# Shaping a minibinder for an ACB domain-containing protein

The target is an ACB domain-containing protein, a member of the acyl-CoA-binding family. Its site is mostly helical and mixes hydrophobic side chains with several lysines.

Target sequence: MVSQEFEEKAKAVQNLPNKPSNDELLKLYSLYKQATVGDCNTERPTGLLQMKDKSKWDAWNKLKGLSPEDAEQQYIDLVNELSKKYASK

The starting design, an 81-residue helical minibinder: SNESEEESEAARARLERELREAVKEARRLRAEMKENPEKREELREIVFEYLLYLDILFELAGFAGEAEDTIDRLEAKFEAQ

Computed backbone of the complex, before any changes:
Amino acid sequence: MVSQEFEEKAKAVQNLPNKPSNDELLKLYSLYKQATVGDCNTERPTGLLQMKDKSKWDAWNKLKGLSPEDAEQQYIDLVNELSKKYASK
Amino acid sequence: SNESEEESEAARARLERELREAVKEARRLRAEMKENPEKREELREIVFEYLLYLDILFELAGFAGEAEDTIDRLEAKFEAQ
Repeated sequence: MVSQEFEEKAKAVQNLPNKPSNDELLKLYSLYKQATVGDCNTERPTGLLQMKDKSKWDAWNKLKGLSPEDAEQQYIDLVNELSKKYASK
Repeated sequence: SNESEEESEAARARLERELREAVKEARRLRAEMKENPEKREELREIVFEYLLYLDILFELAGFAGEAEDTIDRLEAKFEAQ
């Protein structure tokens, strides 16, 4: 179960003044999945038109073993970091 | 709960606007791919960046299912050509 702060920070990503890089987005996504679902429990996508799904899966799968609670805190910290990074742009 | 609903509606509107812009850009890029075959891989990467961006944003905002049809249709258009 995730906190209200986590849910608010997840929505805040769309309000960043600049679009995060794909790497930053994938990191956010992976932490979000680890916090809300836990360890990656699906098979890696293999289709030709599944490149975004492959990237998402790889990022999430790397976090196996990270507790949902730690993933939640890392997610909140990353959103705060990105907000600060882009605040002066 | 009214605050939460207002915030969700504003978030949805922002994301829907972004999705509409991505659809327009994807159509333009698809036409450009037909006119410039040597740029095909570059233009496909730009489309993937848009799709990844929107896919993640909708999921993080709690609206994952709402963009899925549109994103799938975009993928199908590029698959067909």

Every structure and outcome here is computed, so the verdicts reflect predictions rather than measured affinities. Each variant is built on, and compared with, the best design so far, called the current lead.

## 1. E75W

Problem: Binder E75, in helix 3, forms a salt bridge with target K52. Which prediction fits E75W: stronger binder, weaker binder, or no change?

Solution: A stronger predicted binder, which becomes the current lead. W75 gives up the bridge and rests against target L49. Covering this hydrophobic loop residue is probably worth more than the charge pair.

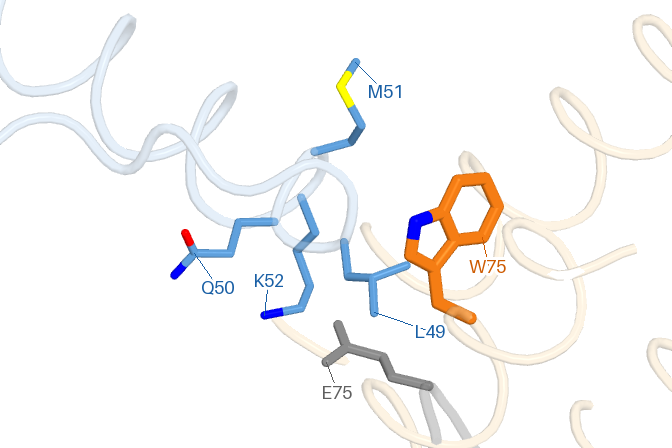
E75W near target L49, Q50, M51 and K52, with the old side chain gray, the new one orange and target residues blue. Dashes in these pictures mark polar contacts in a single prediction; the discussion ignores those that don't recur across predictions.

## 2. D55S+L60M

Problem: In binder helix 2, D55 touches target K52 and salt-bridges to K56, while L60 meets target V13 and Y32. Would D55S+L60M make the modelled complex more or less stable?

Solution: More stable in the model, and both replacements carry forward. Binder S55 still touches target K52 and hydrogen-bonds to K56. M60 reaches target L28, Y32 and Y75, with a backbone hydrogen bond to Y32. Flexible methionine may fit this pocket better, though either replacement could explain the gain.

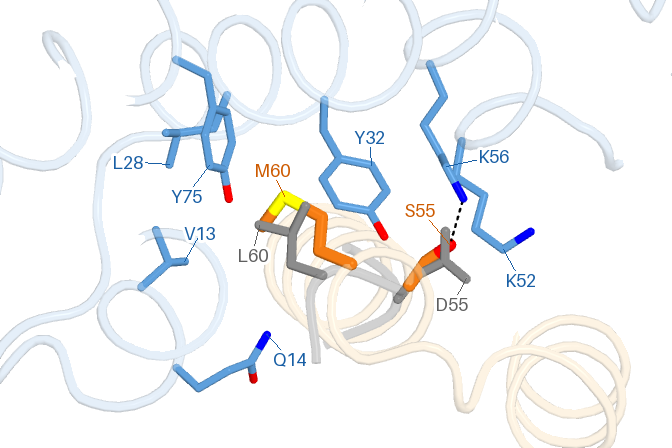
D55S+L60M among target V13, Q14, L28, Y32, K52, K56 and Y75.

## 3. L52K

Problem: Binder L52, in helix 2, nestles among target N22, L26, K52 and K56. Should we expect tighter or looser binding after L52K?

Solution: Looser, by prediction, so leucine stays. The new lysine touches target K52 and hydrogen-bonds to target S55, but loses the other contacts. It probably sacrifices hydrophobic packing while bringing positive charge near the target's lysines.

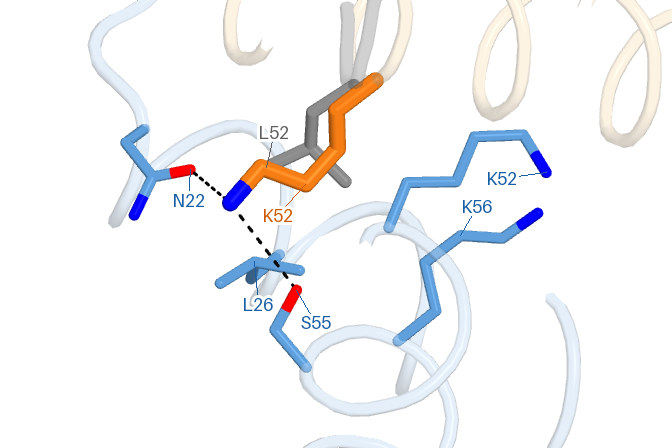
Binder L52K with target N22, L26, K52, S55 and K56.

## 4. E7D

Problem: Binder E7, in helix 1, only grazes target K11. Suppose you are considering ordering E7D: is it predicted to bind better or worse than the current lead?

Solution: Neither, it is about the same, and E7 stays. The shorter aspartate has no steady target contact, but there was apparently little to lose.

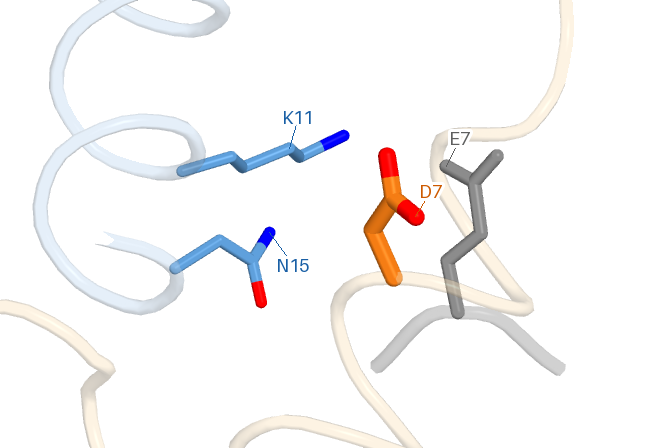
E7D near target K11 and N15.

## 5. A11I

Problem: Binder A11, in helix 1, makes no lasting contact with the target. Would you sort A11I under stronger, weaker or unchanged binding?

Solution: Stronger, the prediction says, and this is now the current lead. I11 lies against target K11 and Q14, although binder R14 stops packing against Q14. The larger side chain plausibly spans a gap to the carbon-rich stems of these polar residues.

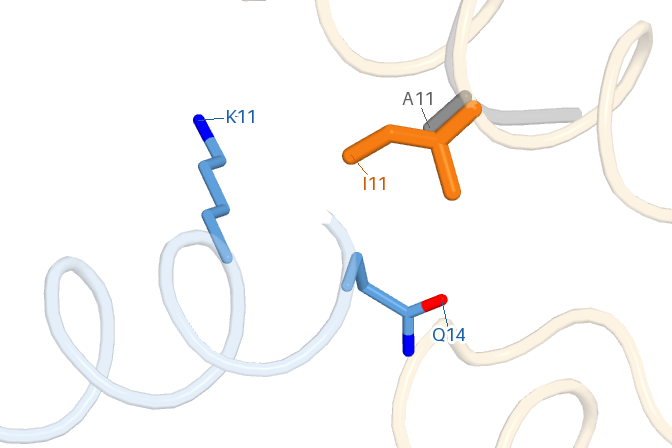
A11I beside target K11 and Q14.

## 6. E59Y+M60Y

Problem: In binder helix 2, E59 touches and hydrogen-bonds to target Y29 and salt-bridges to K33 and K56. M60 sits among target V13, L28, Y32 and Y75. Would the complex be more or less stable with E59Y+M60Y?

Solution: Far less stable by prediction, so the pair is dropped. The binder cannot be placed reliably, leaving its new contacts unknown. Lost charge pairing and crowding by the rings are both possible causes.

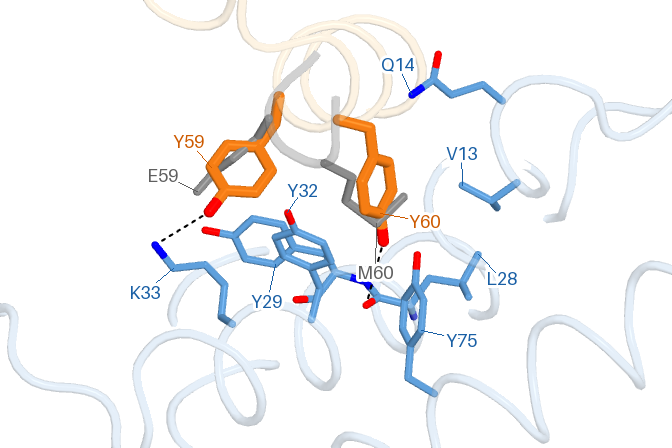
E59Y+M60Y with target V13, Q14, L28, Y29, Y32, K33 and Y75.

## 7. L15T

Problem: Binder L15, in helix 1, just brushes target Q14. Tighter or looser binding after L15T?

Solution: Much looser in the model, and leucine stays. T15 brushes the same residue, so the contacts do not explain the drop. Leucine may support the binder's own fold, which the smaller, less helix-friendly threonine could unsettle.

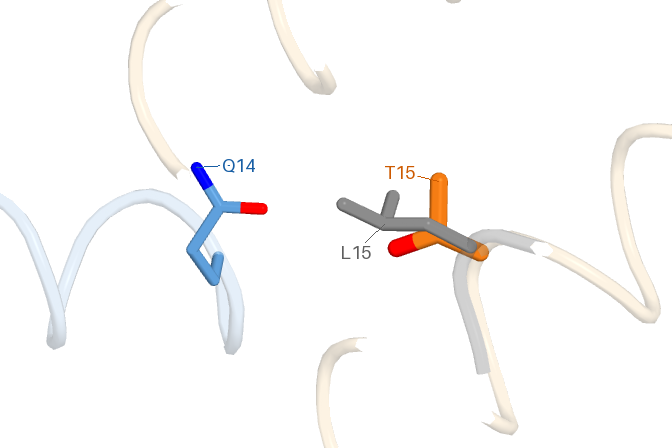
L15T beside target Q14.

## 8. R14H+E49D

Problem: Binder R14, in helix 1, hydrogen-bonds to the backbone of target Q14, and E49, in helix 2, leans on target N22. Before ordering R14H+E49D, would you expect better or worse binding?

Solution: Predicted binding is about the same, and the current lead stands. H14 only skims target Q14, while D49 adds a hydrogen bond to target N22. Elsewhere, binder Y53 reaches target P20 and binder S4 loses its hydrogen bond to target K11. Gains and losses may cancel.

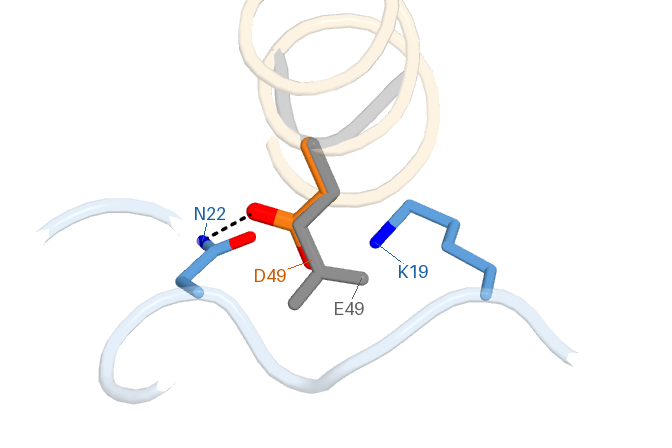
E49D near target K19 and N22.

## 9. G65A

Problem: Binder G65, in helix 3, has no steady partner on the target. Which bin takes G65A: stronger binder, weaker binder, or no change?

Solution: No real change is predicted, so glycine remains. A65 also lacks a partner, though binder R14 gains a hydrogen bond to target N15. Alanine generally favors helices, but that seems to matter little here.

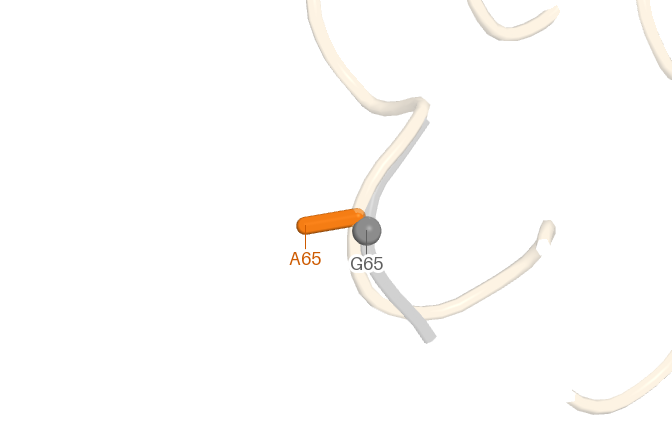
G65A, with no target residue close enough to draw.

## 10. E59W

Problem: Binder E59 still holds target Y29 through packing and a hydrogen bond, and K33 and K56 through salt bridges. If E59W goes in, is the complex more or less stable?

Solution: Much less stable, as computed, so glutamate stays. W59 lies against target Y29, Y32 and K33, but the bridges and hydrogen bond vanish. Among other shifts, binder I56 loses target Y29. Aromatic bulk seems a poor substitute for negative charge here, consistent with variant 6.

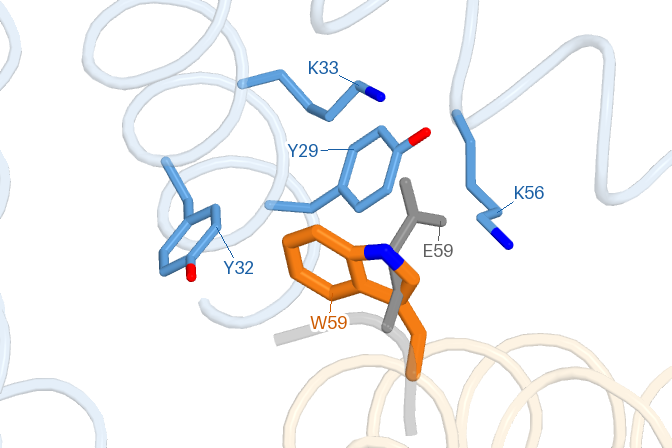
E59W among target Y29, Y32, K33 and K56.

## 11. L51V+E79M

Problem: Binder L51, in helix 2, hardly reaches target K52, while E79, in helix 3, touches target L49. Does L51V+E79M tighten or loosen binding?

Solution: It tightens predicted binding and becomes the current lead. V51 settles against target K52, M79 keeps the L49 contact, and binder W75 adds target M51. Binder E49 and L52 lose contact with target N22 and K52, respectively. A more hydrophobic surface facing the target's loop may help, but neither replacement is tested alone.

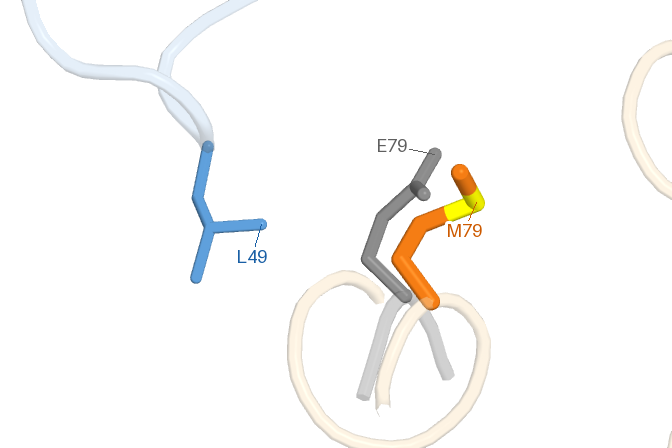
E79M beside target L49.

## 12. Y50D+V51E

Problem: In binder helix 2, Y50 has no persistent target contact and V51 rests on target K52. If you order Y50D+V51E, should you expect better or worse binding?

Solution: Worse; predicted binding drops, and neither is kept. D50 gains a salt bridge to target K19 and E51 still touches target K52, but binder W75 loses target M51. Replacing two largely nonpolar side chains with acids may disturb packing more than the bridge repays.

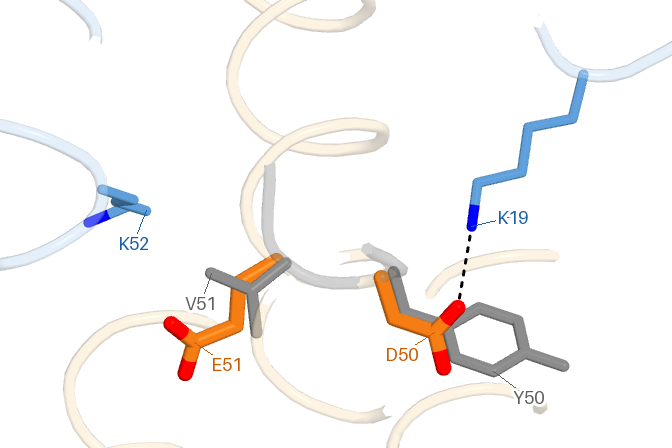
Y50D+V51E with target K19 and K52.

## 13. L15M+E68Q

Problem: Binder L15 lightly touches target Q14. Binder E68, in helix 3, salt-bridges to target K52 and K56 but sits near the like-charged target D53. Is L15M+E68Q a stronger binder, a weaker one, or unchanged?

Solution: A far weaker predicted binder, so the current lead holds. M15 still grazes target Q14, while Q68 loses both bridges and only brushes target K52. Those bridges may outweigh the repulsion, though variant 7 shows that replacing L15 can be costly by itself.

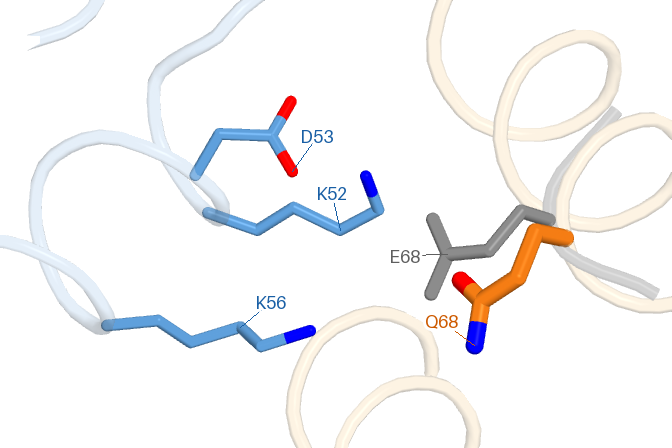
E68Q near target K52, D53 and K56.

## 14. K39E

Problem: Binder K39 lies in a loop, without steady target contact. Would K39E leave the complex more or less stable?

Solution: About equally stable in the model, and lysine stays. E39 makes no steady contact either, so the charge reversal is probably too remote to matter.

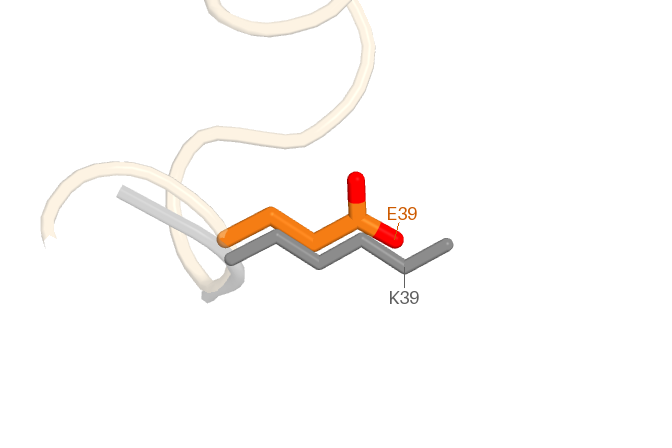
K39E, with no target residue near enough to show.

## 15. E7Y+L15H

Problem: In binder helix 1, E7 now rests against target K11, and L15 skims target Q14. Tighter or looser after E7Y+L15H?

Solution: Predicted binding is far looser, and the pair is discarded. Y7 touches target K11 and hydrogen-bonds to its backbone, and H15 hydrogen-bonds to target Q14. However, binder I11 loses target K11, and binder M60 loses target V13. Removing L15 is again a suspect, though tyrosine may contribute.

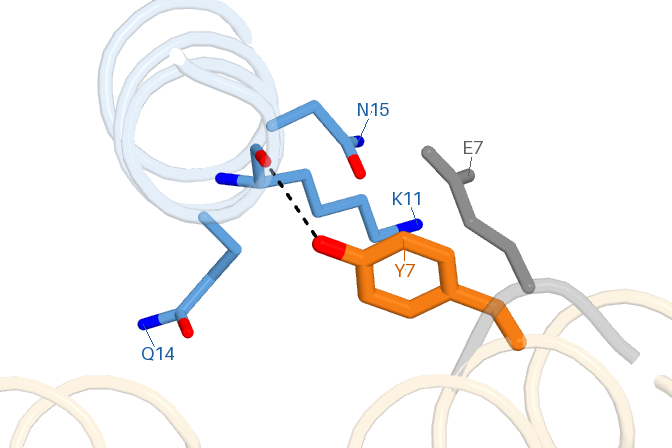
E7Y with target K11, Q14 and N15.

## 16. I11Y+V51F

Problem: Binder I11 contacts target K11 and Q14, and binder V51 contacts target K52. You are weighing an order for I11Y+V51F: better or worse than the current lead?

Solution: Worse; computed binding falls, so neither carries forward. Y11 keeps only target Q14, and F51 scarcely reaches target K52. Despite some new contacts elsewhere, binder L57 loses target Q14 and binder M60 loses target V13. One or both rings may be too bulky.

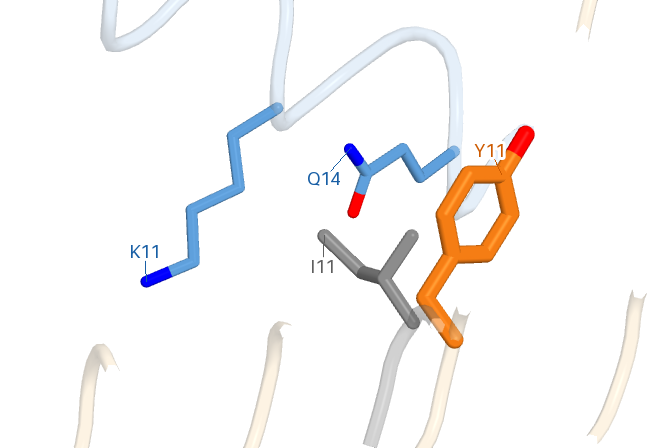
I11Y beside target K11 and Q14.

## What this target wants

The overall best is variant 11, which carries A11I+L51V+D55S+L60M+E75W+E79M and is predicted to bind far better than the start.

Final sequence: SNESEEESEAIRARLERELREAVKEARRLRAEMKENPEKREELREIVFEYVLYLSILFEMAGFAGEAEDTIDRLWAKFMAQ

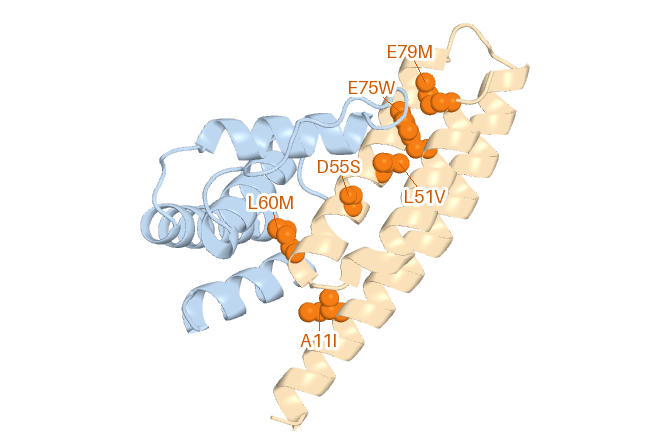
The final complex, target pale blue and binder pale orange, with side chains that differ from the start as orange spheres.

The predictions favor a hydrophobic center on binder helix 2, with L52 against target L26 and M60 reaching target L28, Y32 and Y75. Binder Y53, I56 and L57 also line the interface but are never varied. Around this center, the favored design meets the target's lysines with acids at binder 59 and 68, a small hydrogen-bonding serine at 55 and a compact valine at 51. The evidence for 51, 55, 60 and 68 comes only from paired replacements.

At the edges, the predictions favor nonpolar side chains: binder I11 against target K11 and Q14, and binder W75, perhaps helped by M79, over target L49. They also favor keeping binder L15 despite its slight contact. They argue against lysine at binder 52 and aromatic rings at 59 and, less certainly, against rings at 11, 51 and 60 or acids at 50 and 51.